Scientist: An arginine on one of the target's helices meets all sorts of chemistry from our nanobody: an acid, aromatic rings and backbone. The target is a Rachicladosporium protein containing the C-terminal domain of translation elongation factor IF5A.

Target: MADEAQPVDRKRELQLSTLKDDGTLVLLNPDGSTYDDLKLPDNDTGKRIKKLYDLGHIFNVVVQTDDNGKDEVVDVVGTS

Starting nanobody: QVQLVESGGGLVQAGGSLRLSCAASGITSLIYAEAWYRQDPGKQRALVARIDFEGSTYYDDSVKGRFTISRDNAKNTVHLQMNSLKPEDTAVYYCNAELFLSDEDYWGQGTQVTVSS

The two are predicted to dock like this:
């Protein structure tokens, strides 16, 4: 299913499959394919992702697409 | 999931000290940061001091040098040492826990601090 952005925001929640040693986030698209273009951000959100991953939690990463089509990691939320 | 119990508030004269404590229970490994907020009547809660899971601290400018936030990991307790208290510090103080998941925060019930001149 195409990610239909919120009316003013293009946000989608993708489950983190793997955090690679080089900081690459391997995310799962709804169709089962992987999306691995993004790195662990060097900010508060990145600290949350790293810790949750190391603890073995299952969670979603919130990806926001800006007006230029550039994706950014902006949040981390539960899967429910 | 996380419960917070505050203690240590009360009445003190200006120039005095109080030590607030916030004991956390439940799934405390999910706590990303803990903080003290204050609330004046009719106003929104304002951040006073914050300590994250790595020990990094933040202080509002009005309390820098007078208040110290610290955490005792063995007891799952966060403290706010409040020195050189002023009447302007009078407020209800709330303990807050931010979780690693950003879906919600947890709050204590609040403790009154009253500084008399």
């Amino acid at each position: 299913m195409a990610d239909e952005a919120q009316p003013v925001d293009r946000k989608r929640e993708l489950q983190l499959s793997t955090l690679k040693d080089d900081g690459t986030l391997v995310l799962l698209n709804p169709d089962g394919s992987t999306y691995d273009d993004l790195k662990l951000p060097d900010n508060d959100t990145g600290k949350r992702i790293k810790k949750l991953y190391d603890l073995g939690h299952i969670f979603n990463v919130v990806v926001q697409t800006d007006d230029n089509g550039k994706d950014e990691v902006v949040d981390v939320v539960g899967t429910s | 999931q996380v419960q917070l119990v505050e203690s240590g508030g009360g009445l003190v004269q200006a120039g005095g000290s109080l030590r607030l404590s916030c004991a956390a229970s439940g799934i405390t490994s999910l706590i990303y940061a803990e903080a003290w907020y204050r609330q004046d009547p009719g106003k929104q809660r304002a951040l006073v001091a914050r300590i994250d899971f790595e020990g990094s601290t933040y202080y509002d400018d009005s309390v820098k040098g007078r208040f110290t936030i610290s955490r005792d990991n063995a007891k799952n307790t966060v403290h706010l040492q409040m020195n050189s208290l002023k009447p302007e510090d009078t407020a209800v103080y709330y303990c807050n826990a931010e979780l690693f998941l950003s879906d919600e925060d947890y709050w204590g019930q609040g403790t009154q601090v009253t500084v008399s001149s």

Colleague: That is R48, numbering each chain sequentially. Its helix also carries D44, K47, K51 and L52, with a strand at D75 to V77 nearby. Every structure and effect here is computed from a model of the interface, not measured.

Scientist: The starting design is our template. Its E54 in CDR2 forms a salt bridge with target K47, and D103 in CDR3 hydrogen-bonds to target G78's backbone. Would you expect E54M+D103N to loosen its hold?

Colleague: Yes, the predicted hold loosens, and the mutant has no reliable pose. Losing two negative charges may matter, but their effects can't be separated.

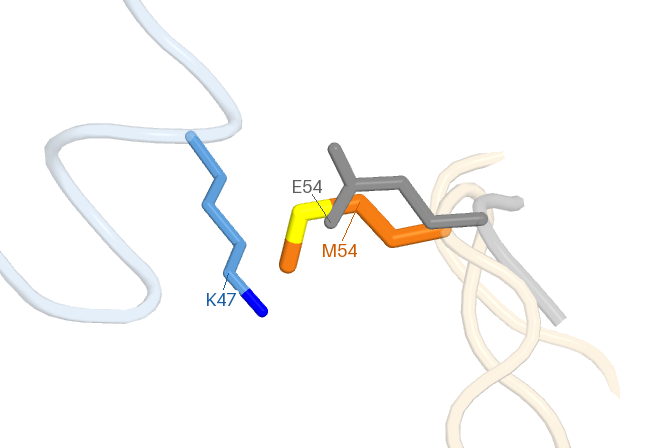
E54M laid onto the template's pose near K47, with the old side chain gray, the new one orange and target residues blue. Throughout, dashed lines are the polar contacts of just the one model drawn; only those that persist from model to model count as bonds in the text.

Scientist: Binder F53 rests against target K47 and K51. Should F53Q go into affinity maturation?

Colleague: No, it is predicted to undermine binding, and the pose becomes uncertain. Glutamine probably covers the lysines' hydrocarbon stems less well than a ring.

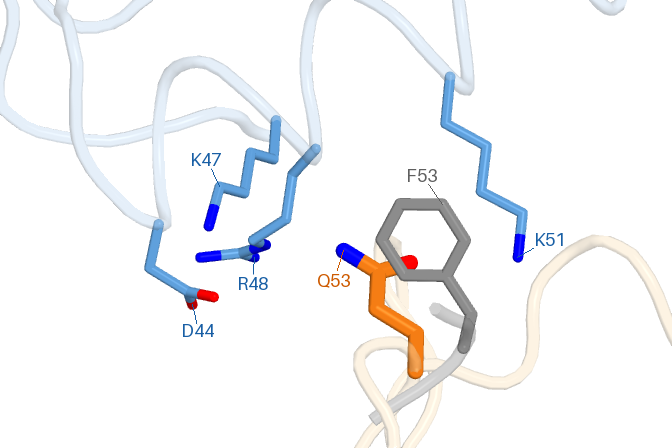
F53Q with target D44, K47, R48 and K51.

Scientist: Y32 in CDR1 hydrogen-bonds to target D44 and lies against D44 and R48. How does Y32F+F53T, which also replaces the ring on the lysines, change affinity?

Colleague: It lowers predicted affinity, leaving no dependable pose. Both mutants lacking F53 suffer, though this pair doesn't isolate either edit.

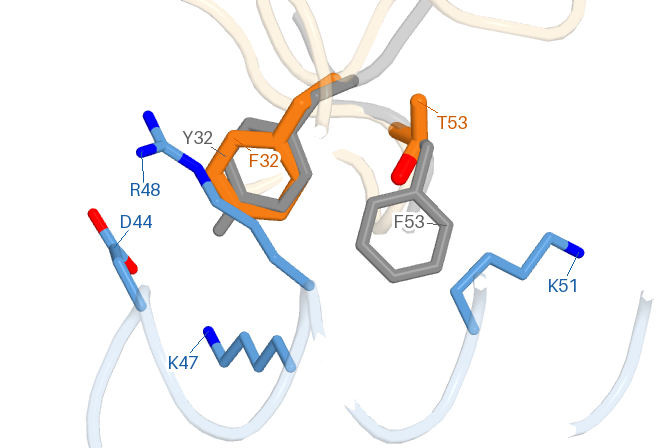
Y32F+F53T with target D44, K47, R48 and K51.

Scientist: L99 in CDR3 hydrogen-bonds to target R48 through its backbone. What is the net effect of L99G?

Colleague: A net gain in predicted binding, so this becomes the template. G99 only grazes R48, and binder L101 loses contact with target L52. The contacts don't explain the gain; perhaps glycine lets the loop settle more comfortably.

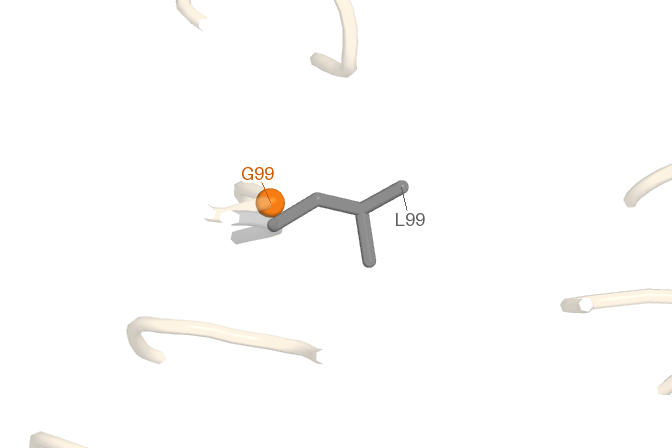
L99G, with no target residue near enough to draw.

Scientist: Binder S102 hydrogen-bonds to target D75 and pairs backbone to backbone with V76. What's the likely effect of S102E?

Colleague: A large predicted loss, with no trustworthy pose. Glutamate would put a negative charge beside D75, where a small hydroxyl seems to fit.

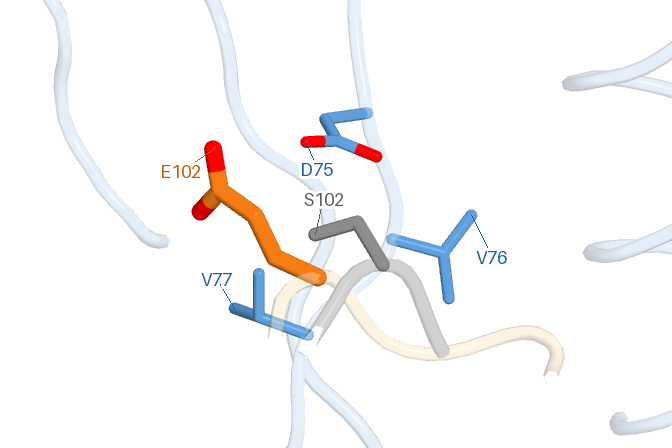
S102E laid onto the template's pose near target D75, V76 and V77.

Scientist: Does Y32N, at the tyrosine touching target D44 and R48, tend to improve or spoil binding?

Colleague: It spoils predicted binding badly, and the model can't place the binder with confidence. Asparagine can hydrogen-bond, but probably can't replace the ring's broad surface.

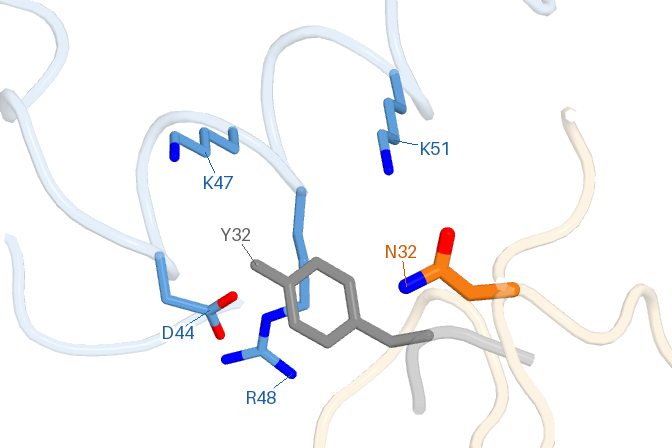
Y32N with target D44, K47, R48 and K51.

Scientist: Would you expect Y32F alone, removing the hydroxyl that bonds to target D44, to loosen the hold?

Colleague: No, the modelled hold tightens greatly, and this is the new template. F32 lies against D44, R48 and now K47. Apparently the packing is worth more than the hydrogen bond. That also points to F53T as the trouble in the earlier pair, although that template still had L99.

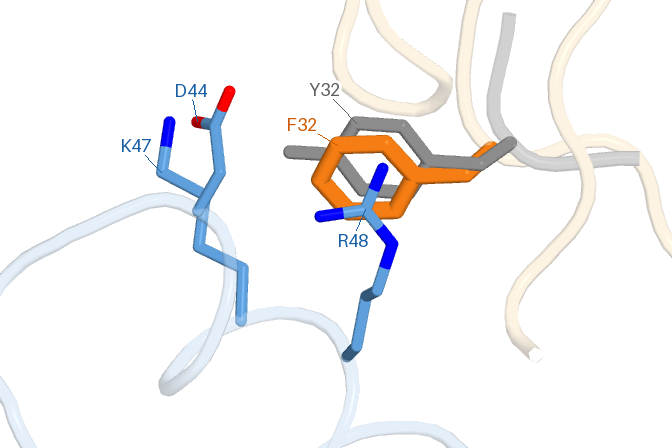
Y32F with target D44, K47 and R48.

Scientist: Binder R50 forms a salt bridge with target D44 but sits near the like charge of R48, which pairs with binder E98. Should R50L+E98L go into maturation?

Colleague: No, predicted binding falls sharply and no convincing pose remains. Losing two salt bridges likely outweighs any relief from repulsion, though I can't apportion the cost.

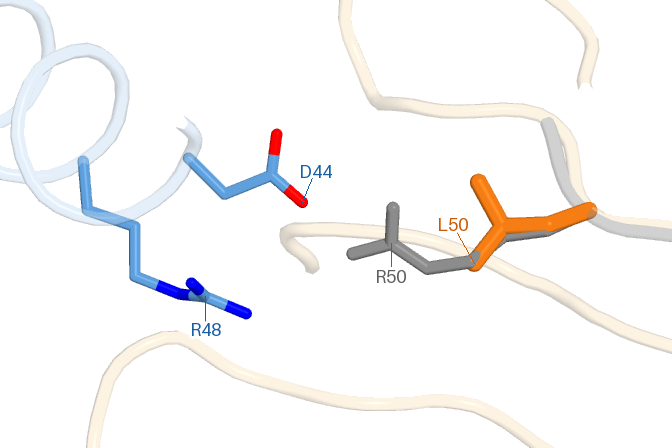
R50L laid onto the template's pose near target D44 and R48.

Scientist: How does E54Y change affinity, at the glutamate paired with target K47?

Colleague: It lowers predicted affinity steeply. Y54 still lies against K47, but the salt bridge is gone. As with the methionine mutant, a neutral side chain seems a poor substitute for the charge.

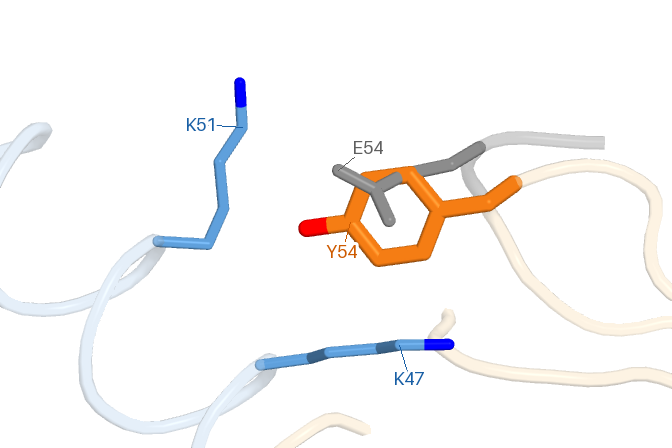
E54Y with target K47 and K51.

Scientist: Binder F32 covers target D44, K47 and R48. What is the net effect of F32I?

Colleague: A heavy net loss in computed binding, without a reliable pose. Hydrophobicity alone seems insufficient; branched isoleucine lacks the ring's reach and flat face.

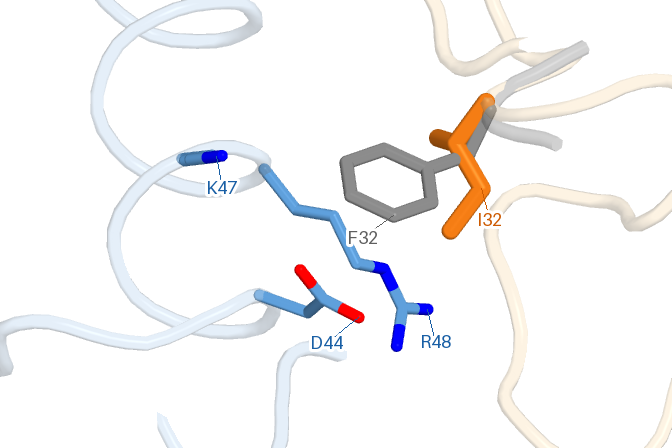
F32I with target D44, K47 and R48.

Scientist: L30 in CDR1 now just brushes target L55. What's the likely effect of L30E?

Colleague: A large predicted loss. E30 makes no lasting contact, though binder F100 gains a backbone hydrogen bond to target R48. The contacts don't account for such a drop; a charge may be unwelcome near L55.

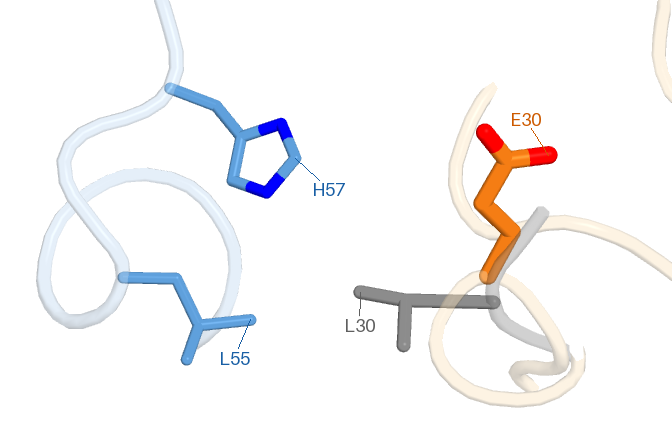
L30E with target L55 and H57.

Scientist: Binder F32 sits on the target's helix, and S102 bonds to its D75 and V76. Does F32E+S102D improve or spoil binding?

Colleague: It severely spoils predicted binding, and the pose is unresolved. The edits put acids near target D44 and D75 while removing a ring, so either could be responsible.

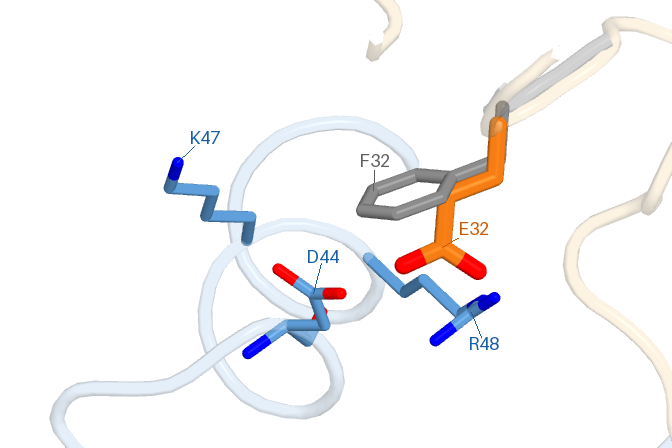
F32E laid onto the template's pose near target D44, K47 and R48.

Scientist: In the current template, G99 makes a backbone hydrogen bond to target R48. Would you expect G99D to loosen the hold?

Colleague: Yes, the predicted hold loosens greatly. Yet D99 keeps that bond and binder F100 adds another, so contacts offer no explanation. Since glycine beats both leucine and aspartate, the loop may prefer no side chain here.

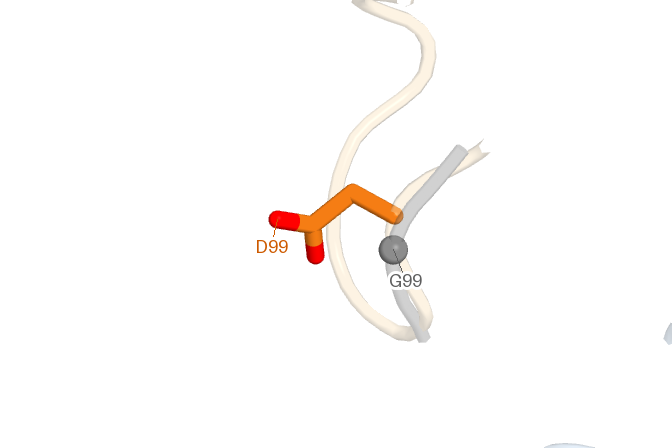
G99D, with no target residue near enough to draw.

Scientist: Should F32Y+G99D go into maturation? It changes the ring on target D44, K47 and R48, and the glycine bonded to R48.

Colleague: No, it is predicted to undermine binding severely, with no credible pose. That fits the single edits, which favor phenylalanine and glycine respectively.

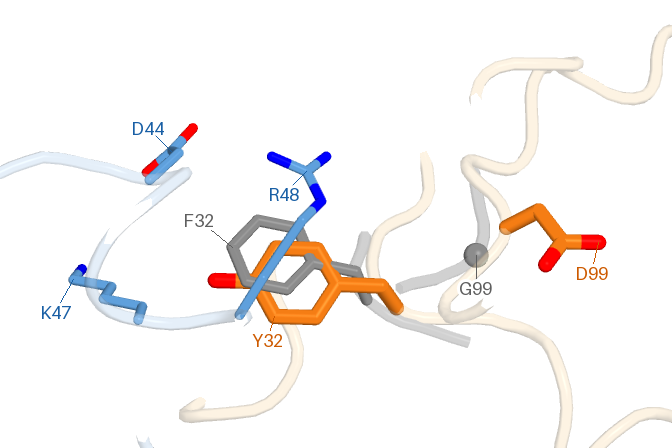
F32Y+G99D laid onto the template's pose near target D44, K47 and R48.

Scientist: How does F32W+R50I change affinity, replacing that same ring and the arginine paired with target D44?

Colleague: It lowers predicted affinity. W32 covers the same three residues, but I50 has no stable contact. Binder D52 loses its salt bridge to target K47, and F53 leaves K51, while F100 gains a backbone bond to R48 and D103 meets V77 and G78. A larger aromatic may be tolerable, but I can't separate it from the loss of R50.

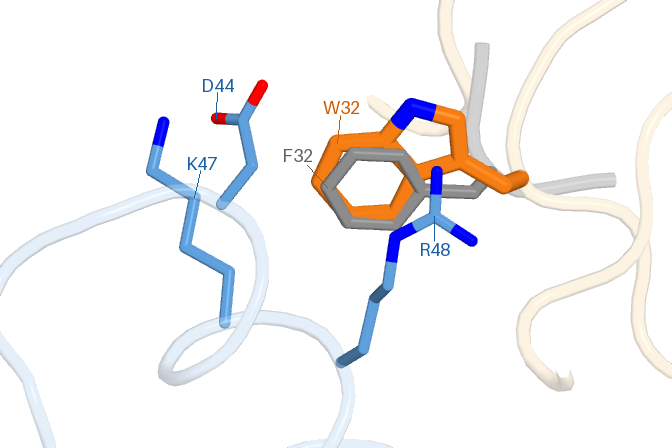
F32W with target D44, K47 and R48.

Scientist: L101 in CDR3 rests on target V76, V77 and G78. What is the net effect of L101R?

Colleague: A large net loss in predicted binding. R101 touches target L52 and V77 but gives up V76 and G78. This mostly nonpolar patch probably accommodates a charge poorly.

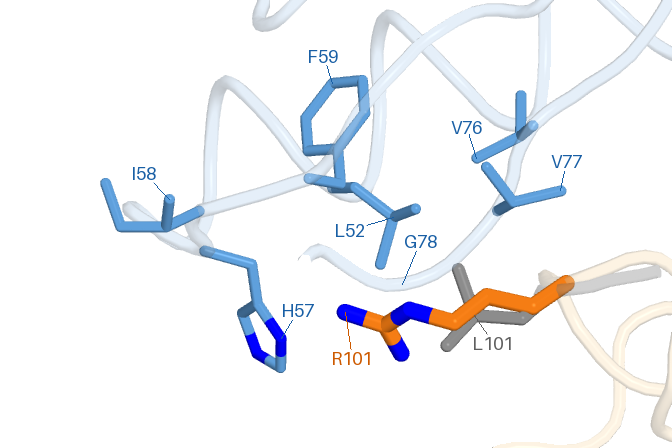
L101R with target L52, H57, F59 and V76 to G78.

Scientist: What's the likely effect of L101Y+D103G? That leucine covers target V76 to G78, while binder D103 now has no persistent contact.

Colleague: A predicted gain, so the mutant becomes the template. Y101 keeps those contacts, adds target L52 and F59, and hydrogen-bonds to H57. G103 makes no lasting contact. Tyrosine plausibly fills the patch better, but no mutant isolates it from the glycine.

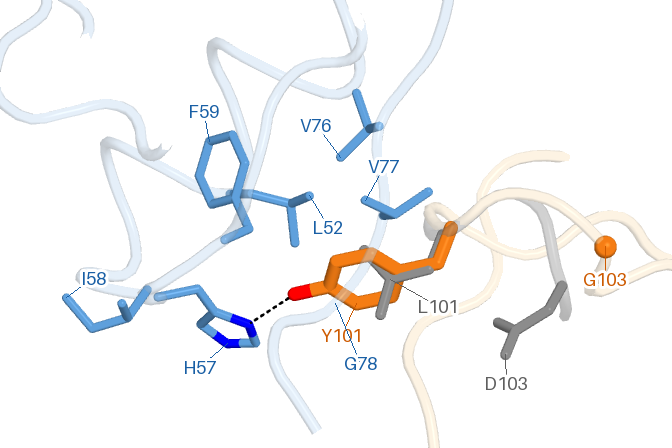
L101Y+D103G with target L52, H57, F59 and V76 to G78.

Scientist: Does F32V, at the ring against target D44, K47 and R48, improve or spoil binding?

Colleague: It spoils predicted binding badly and leaves the pose in doubt. Like isoleucine, valine probably can't span that stretch of helix.

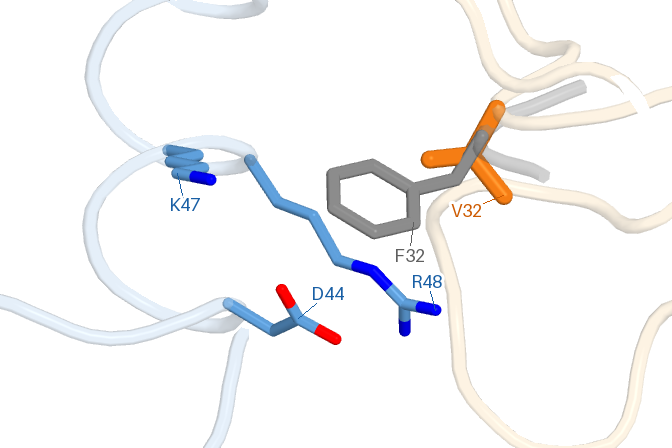
F32V with target D44, K47 and R48.

Scientist: Which design comes out best overall?

Colleague: The one carrying Y32F+L99G+L101Y+D103G. Its predicted binding is far better than the start's, and its interface is modelled with confidence.

Final nanobody: QVQLVESGGGLVQAGGSLRLSCAASGITSLIFAEAWYRQDPGKQRALVARIDFEGSTYYDDSVKGRFTISRDNAKNTVHLQMNSLKPEDTAVYYCNAEGFYSGEDYWGQGTQVTVSS

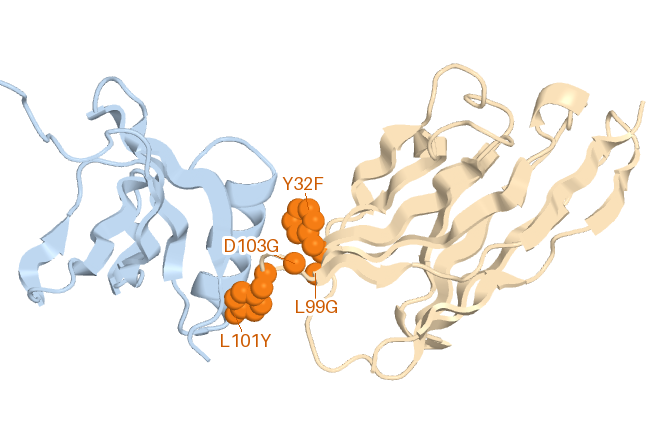
The final complex, with the target pale blue, the binder pale orange and side chains that differ from the start as orange spheres.

Scientist: So what does this target want from a binder?

Colleague: The predictions favor aromatic rings along its helix: binder F32 on D44, K47 and R48, F53 on K47 and K51, and F100 on R48, K51 and L52. Complementary charges surround them, with binder R50 facing D44, D52 facing K47 and E98 facing R48, although those three aren't tested singly. Binder E54 also seems worth keeping, even though its salt bridge isn't seen in the final model.

In CDR3, they favor glycine at 99, a small hydroxyl at 102 for target D75, with the backbone pairing to V76, and tyrosine at 101, alongside G103, for the patch around target L52, H57 and F59. They disfavor a hydroxyl or a nonaromatic side chain at binder position 32, small polar replacements at 53, acids at 30, 99 or 102, and arginine at 101.